The target is a polyhydroxyalkanoic acid system family protein from Sphingomonadales.

Target sequence: MEITVPHDLGRAEAKRQLEAGLPKLEQHIPGGGSLTSNFVSDDMLQLEINAMGQRIPVAIRIEDDRLDAEVSVPVFLKMMRGQIADFVKVSAEKMLQKP

Starting antibody Fv, numbered sequentially along each chain: VH: EVKLVESGGGLVQPGGSLTLSCATSGFTFSDYYMYWVRQTPEKRLEWVAYINDDGSPAYYSDAVKGRFTISRDNAKNTLFLQMSRLKSEDTAVYYCARLSETFLDYWGQGTSVTVSS VL: DVVMTQTPLSLPVSLGDQASISCRSSQSDYHLSLLSILHWYLQKPGQSPKLLIYKVSNRASGVPDRFSGSGSGTDFTLKISRVEAEDLGVYFCSQVNIFYGFTFGGGTKLEIK

Computed backbone of the complex, before any changes:
């Protein structure tokens, strides 16, 4: 499942804002779930959302004018794909917004 | 026809133990997460525990953590709830229920547990 | 912790009346609420609960079209356009949130006045 989040920051600034925003996003997740993150490269962010005994991998490619996210929704959560997509999109938008 | 049949309820003293069973038929039991939900004498519904399709992991409400254990035997199509250190507030009708996506689409008829001295 | 508040607790009606039942979530965070789904169950007298409405507005199999659900965010409504005797019982809303788990509302008893 693929999500595009437009921005006008360029790769370096987008990465910097994601780095700054991820700790706040992780703290926002209630105790019944978790989120972990890892930058695989300067343009690839791997996230893992854990909830309801399921792993939800999210791969985010950082481009100059957008983020391209790929969300792997497990079969158990199939009917929540749209809601998970909306959550990921809003999460990314919040991390890229300037204060 | 999907059927869920709870058993093992009864009268027990505080601090006692009881094991509930739920016999299932009419569906592939091993494909589904299963729940225990209880209804208090005041008729409020409270989730108790749920277990994924292969038996691990299991999840518990705060009211029962450390006292109750949910388990399943997929070969016998049976769900279990082991209850220990029972309290008066555990008095309820206990339902087993099948999770379909995010809703409980089939419920059993319930088994009554009374914790009283 | 999320609390689901149902109003009214008791709803006396005449047969043929419209009935409206509200369910409100204490979860006000828009971001986390994106991961919430609301369902409705009906428990008829002497029976176990049965699924009535799933995912806010979808009728379960065999549920008449006089039942409709609506709402978003924290506020949800179940409507019955013309109450029939078979509709009597206790209505429960249930929120499932991927992080917070499962909660039930306190119930609304639909009864003939």

All structures, and all gains, losses and ties reported here, are computational estimates rather than measurements.

## Step 1: VL Phe99Ile

VL Phe99, in CDR-L3, sat among the target's Ile29, Pro30, Gly33, Ile49, Ala51 and Phe87. Once it was swapped for isoleucine, the predicted interaction weakened sharply. The variant had no reliable pose, so its contacts could not be read. A smaller, branched side chain probably could not fill this hydrophobic pocket.

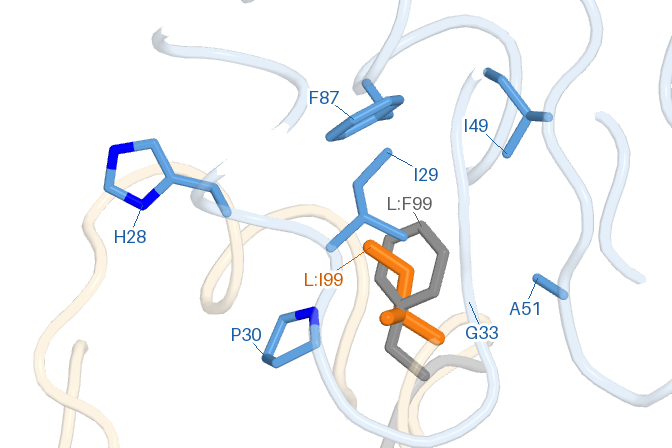
VL Phe99Ile near the target's Ile29, Pro30, Ile49 and Phe87, with the old side chain gray, the new one orange and target residues blue. The close-ups each come from a single predicted structure, whose polar contacts are dashed; the text follows the consensus of the predictions, so the two can differ.

## Step 2: VL Phe99Tyr

This swap kept the ring in that pocket and added a hydroxyl. Compared with the current lead, still the starting design, it produced far looser predicted binding. Again, no trustworthy pose emerged. The pocket may have lacked room or a hydrogen-bond partner for the hydroxyl.

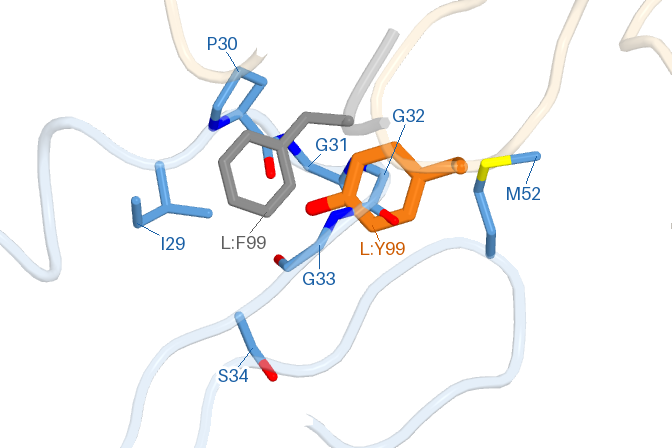
VL Phe99Tyr, laid onto the earlier pose, near the target's Ile29, Pro30, Gly33 and Met52.

## Step 3: VL Phe99Leu

Leucine offered the same pocket a different aliphatic shape. In predicted binding, the variant was far inferior to the current lead, and its placement was uncertain too. Neither hydrophobicity nor an aromatic ring alone seemed sufficient, which suggested a close fit to phenylalanine. Phe99 stayed.

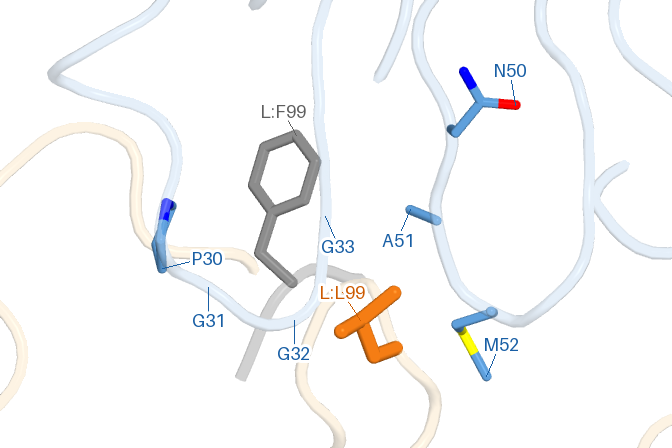
VL Phe99Leu, laid onto the earlier pose, near the target's Pro30, Gly33, Ala51 and Met52.

## Step 4: VL Leu32Val

VL Leu32, in CDR-L1, rested against the target's His28 and Pro30. Honestly, the valine mutant looked like a step backward in the prediction. It kept Pro30 but lost His28, probably for lack of reach. A new contact between VL Ile98 and target Ile84 did not compensate, and leucine stayed.

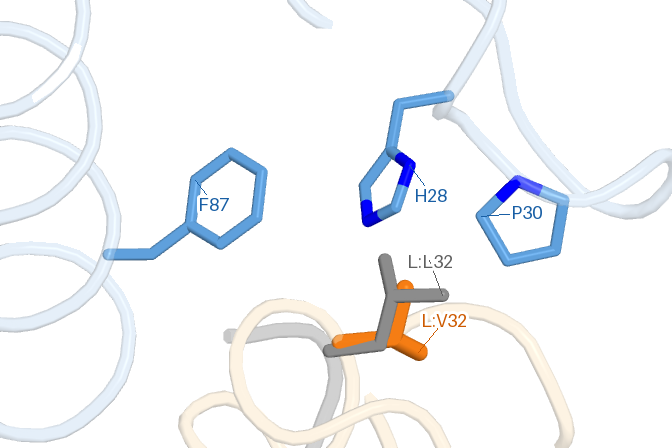
VL Leu32Val beside the target's His28, Pro30 and Phe87.

## Step 5: VH Tyr33Ile, Leu99Tyr and Thr102Val

VH Tyr33, in CDR-H1, hydrogen-bonded to the target's Gln54 and touched Phe76. In CDR-H3, Leu99 had no lasting contact, while Thr102 met target Met80. Together, the swaps were predicted to make the antibody bind better, and this became the current lead.

Ile33 kept Phe76 but gave up Gln54. Tyr99 reached Met52 and Phe76 and hydrogen-bonded to the Phe76 backbone, while Val102 touched Leu77 as well as Met80. VH Asn52 also took over from VH Tyr59 in bonding to the target's Gly53 backbone. Fuller coverage of this hydrophobic patch plausibly helped, though no single swap could take the credit.

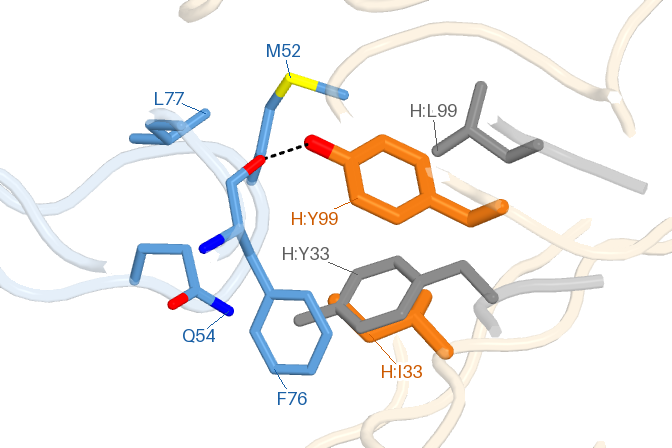
VH Tyr33Ile and Leu99Tyr near the target's Met52, Gln54, Phe76 and Leu77.

## Step 6: VH Ile33Tyr

VH Ile33, which touched target Phe76, was changed back to tyrosine. With that swap, the predicted interaction persisted essentially unaltered. The Gln54 hydrogen bond returned, but other contacts disappeared, including the bond from VH Asn52 to target Gly53. Ile33 was kept, although the tie suggested that the previous gain came from the CDR-H3 swaps.

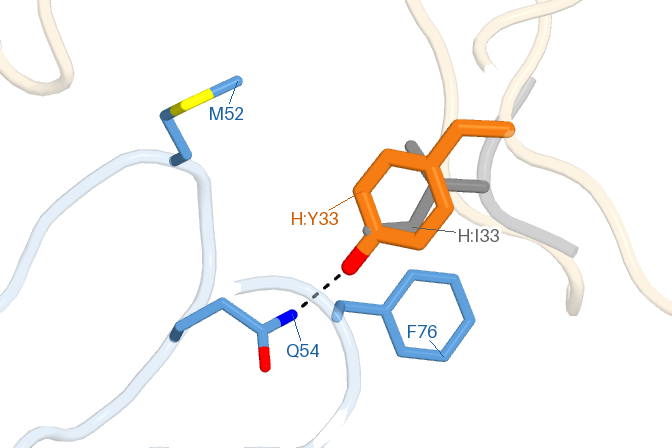
VH Ile33Tyr beside the target's Met52, Gln54 and Phe76.

## Step 7: VH Tyr50Val

VH Tyr50, in CDR-H2, lay against the target's Met52. Valine there produced looser predicted binding than the current lead and was dropped. It made no steady contact, and although VH Tyr59 picked up Met52, the bonds to the target's Gly53 and Phe76 backbones were lost. The large ring may have both covered the methionine and supported neighboring residues.

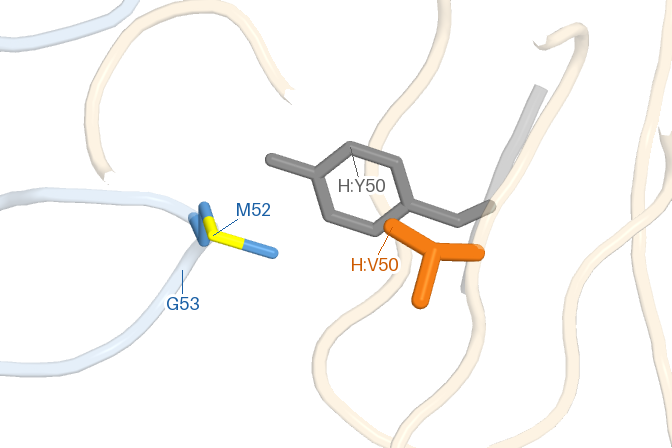
VH Tyr50Val near the target's Met52 and Gly53.

## Step 8: VH Ile33Phe, VH Asn52Tyr and VL Leu32Ser

VH Ile33 touched target Phe76, VH Asn52 bonded to the Gly53 backbone, and VL Leu32 met His28 and Pro30. In terms of modelled binding, the combination was far inferior to the current lead and was discarded.

Phe33 kept Phe76, and Tyr52 bonded to the backbones of Gly53 and Gln54, but Ser32 lost its hold on the target. That loss was a reasonable suspect given step 4, though the bulkier VH residues could also have contributed.

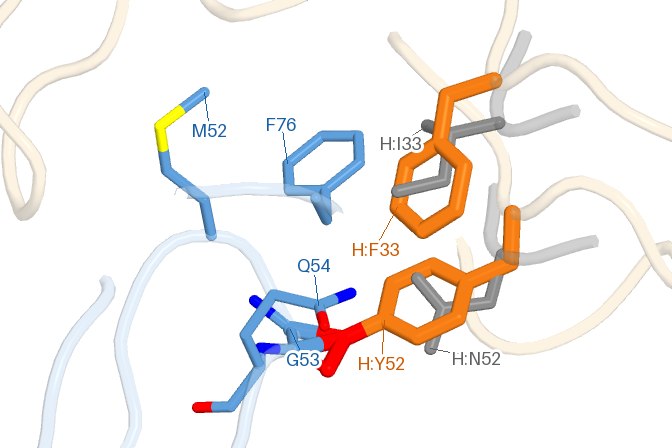
VH Asn52Tyr and Ile33Phe near the target's Met52, Gly53, Gln54 and Phe76.

## Step 9: VH Glu101Asp

VH Glu101, in CDR-H3, leaned on the target's Met79. Shortening it to aspartate looked like an improvement in the prediction, and the variant became the current lead.

Asp101 touched both Lys78 and Met79 and hydrogen-bonded to their backbones, while VL Phe102 gained target Met52. Lys78 and Met79 lie at the start of a helix, where exposed backbone NH groups welcome a carboxylate. The shorter side chain probably placed its charge well to cap that end.

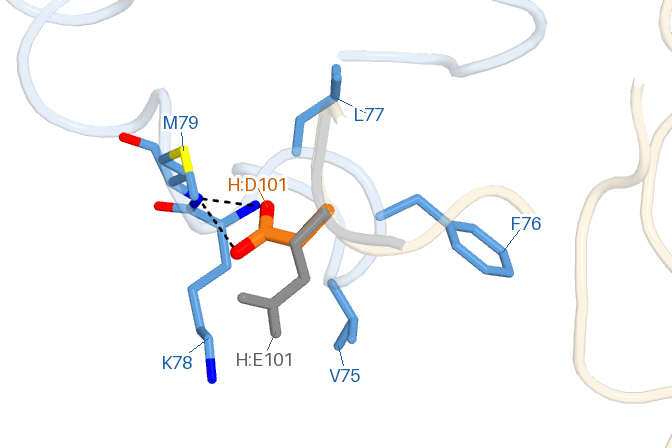
VH Glu101Asp beside the target's Leu77, Lys78 and Met79.

## Step 10: VL Leu32Met, Ile37His and Phe102His

VL Leu32 touched the target's His28 and Pro30, Ile37 met Met79, Met80 and Gln83, and Phe102 lay on Met52. These swaps were predicted to make the antibody bind far worse and were not kept.

The pose changed, Met32 and His102 made no stable contacts, and His37 retained only Gln83. Polar histidines may have suited the methionine-rich surface poorly, but the individual effects could not be separated.

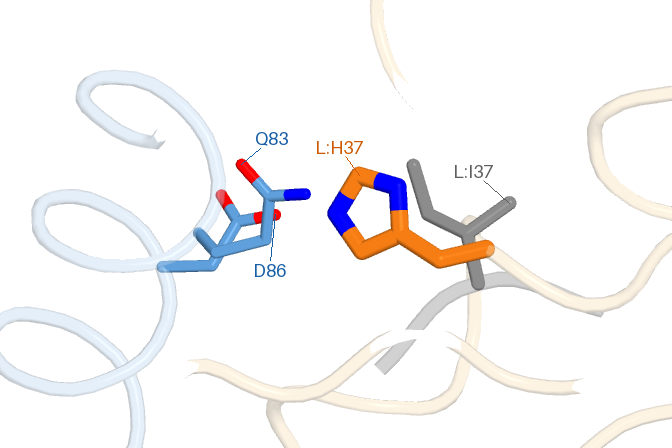
VL Ile37His near the target's Gln83 and Asp86, with the old binder laid onto the new pose.

## Step 11: VH Asp101Tyr and VL His31Ala

VH Asp101 held the backbone of target Lys78 and Met79. VL His31, in CDR-L1, lay along the target's helical Phe87, Val90, Ser91 and Lys94, hydrogen-bonding to Ser91. Once both were swapped, the predicted interaction weakened greatly, so the current lead stood.

Tyr101 touched only Met79, Ala31 only Phe87, and VH Tyr99 let go of target Phe76. Polar anchors had vanished from both chains, and either loss could have mattered.

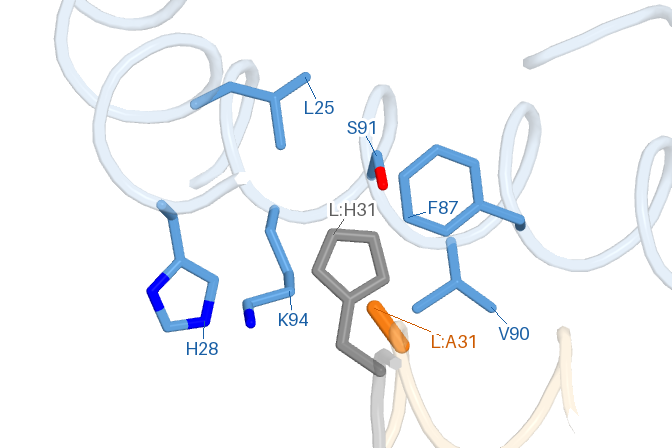
VL His31Ala near the target's His28, Phe87, Val90, Ser91 and Lys94.

## Step 12: VL Leu34Ile and Ile98Leu

VL Leu34, in CDR-L1, touched the target's Asp86 and Val90. Ile98, in CDR-L3, met Ala51, Met52, Leu77 and Ile84. Compared with the current lead, exchanging these isomers produced tighter predicted binding, and both swaps were carried forward.

Ile34 added Phe87 to its contacts, while Leu98 gave up Ile84 and gained Ile56 and Met80. With size and chemistry unchanged, the branching probably fitted the surface better, though neither swap was tested alone.

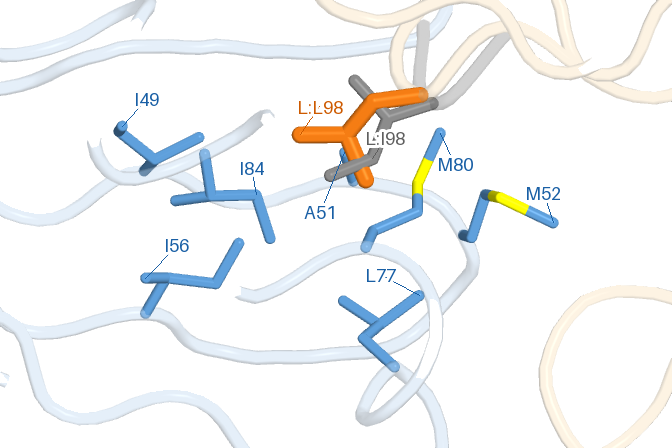
VL Ile98Leu among the target's Ala51, Met52, Ile56, Leu77, Met80 and Ile84.

## Step 13: VH Asp101Glu and VL Leu32Ser

VH Asp101 still bonded to target Lys78 and Met79, and VL Leu32 still covered His28 and Pro30. For predicted binding, this pair of swaps left the design far inferior to the current lead, and it was set aside.

Glu101 touched Met79 without the backbone bonds, Ser32 had no steady partner, and VL Asp29 lost its bond to target His28. Both swaps probably cost something, in line with steps 4 and 9.

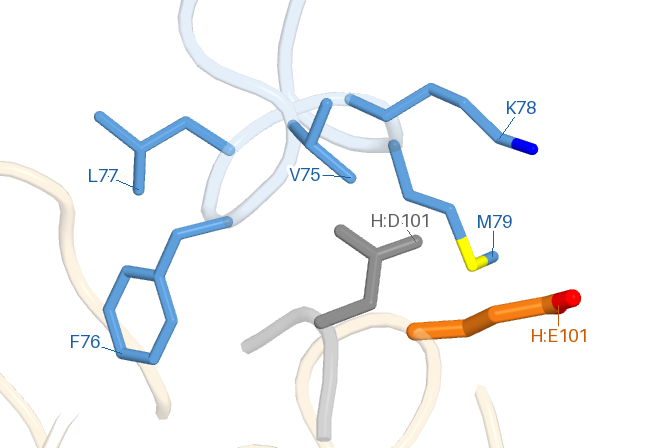
VH Asp101Glu beside the target's Leu77, Lys78 and Met79.

## Step 14: VL Leu35Arg

VL Leu35, in CDR-L1, nestled against the target's helical Ile84 and Phe87. The arginine mutant looked like a large step backward in the prediction, so leucine stayed.

Arg35 formed a salt bridge with Asp86, and its backbone hydrogen-bonded to Gln83, but the hydrophobic contacts were gone. VH Asp101 also lost target Lys78. A surface charge pair was apparently a poor trade for snug nonpolar packing.

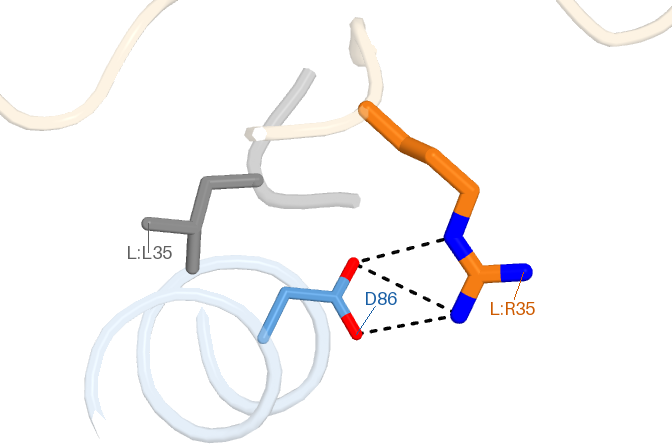
VL Leu35Arg near the target's Asp86, with the old binder laid onto the new pose.

## Step 15: VH Tyr99Leu, VH Val102Ile and VL Leu98Ile

VH Tyr99 touched and hydrogen-bonded to target Phe76, and VH Val102 met Leu77, Met79 and Met80. VL Leu98 spanned Ala51, Met52, Ile56, Leu77 and Met80. The swaps were predicted to make the antibody bind far worse and were dropped.

Leu99 lost the target, Ile102 kept only Met80, and Ile98 lost Ile56 and Leu77 despite a new backbone bond to Met52. VH Asp101 also lost its backbone hydrogen bonds. The residues around this target loop seemed to depend on one another, so no single swap could be blamed.

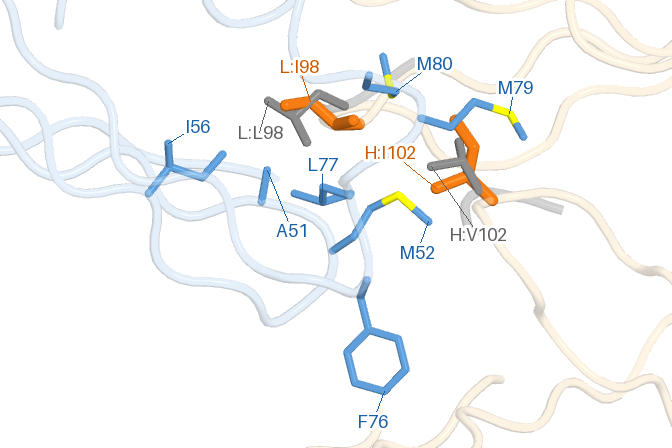
VL Leu98Ile and VH Val102Ile near the target's Met52, Ile56, Leu77, Met79 and Met80.

## What the predictions favor

The best design came from step 12 and was predicted to bind far better than the start, with a confidently modelled interface. It carried VH Tyr33Ile, Leu99Tyr, Glu101Asp and Thr102Val, plus VL Leu34Ile and Ile98Leu.

Final sequence: VH: EVKLVESGGGLVQPGGSLTLSCATSGFTFSDYIMYWVRQTPEKRLEWVAYINDDGSPAYYSDAVKGRFTISRDNAKNTLFLQMSRLKSEDTAVYYCARYSDVFLDYWGQGTSVTVSS VL: DVVMTQTPLSLPVSLGDQASISCRSSQSDYHLSILSILHWYLQKPGQSPKLLIYKVSNRASGVPDRFSGSGSGTDFTLKISRVEAEDLGVYFCSQVNLFYGFTFGGGTKLEIK

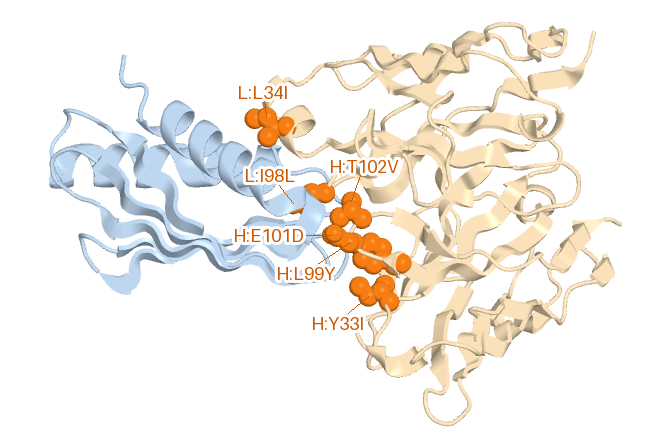
The final complex, with the target pale blue, the binder pale orange and side chains that differ from the start as orange spheres.

Against this target, the predictions favored closely fitted hydrophobic side chains. The clearest cases were phenylalanine at VL 99 for the pocket around the target's Ile29, Ile49 and Phe87, leucine at VL 32 for His28 and Pro30, leucine at VL 35 for Ile84 and Phe87, and tyrosine at VH 50 for Met52. Among polar contacts, they favored a short aspartate at VH 101 for the backbone of target Lys78 and Met79.

Evidence from combined swaps also supported VH Tyr99 and Val102 around target Phe76 to Met80, VL Ile34 and Leu98 for packing, and VL His31 beside target Ser91. VH 33 accepted either isoleucine or tyrosine.

The changes to avoid, by these predictions, were replacing VL Phe99 even conservatively, shrinking VL Leu32 or VH Tyr50, lengthening VH Asp101, and trading hydrophobic packing for charge.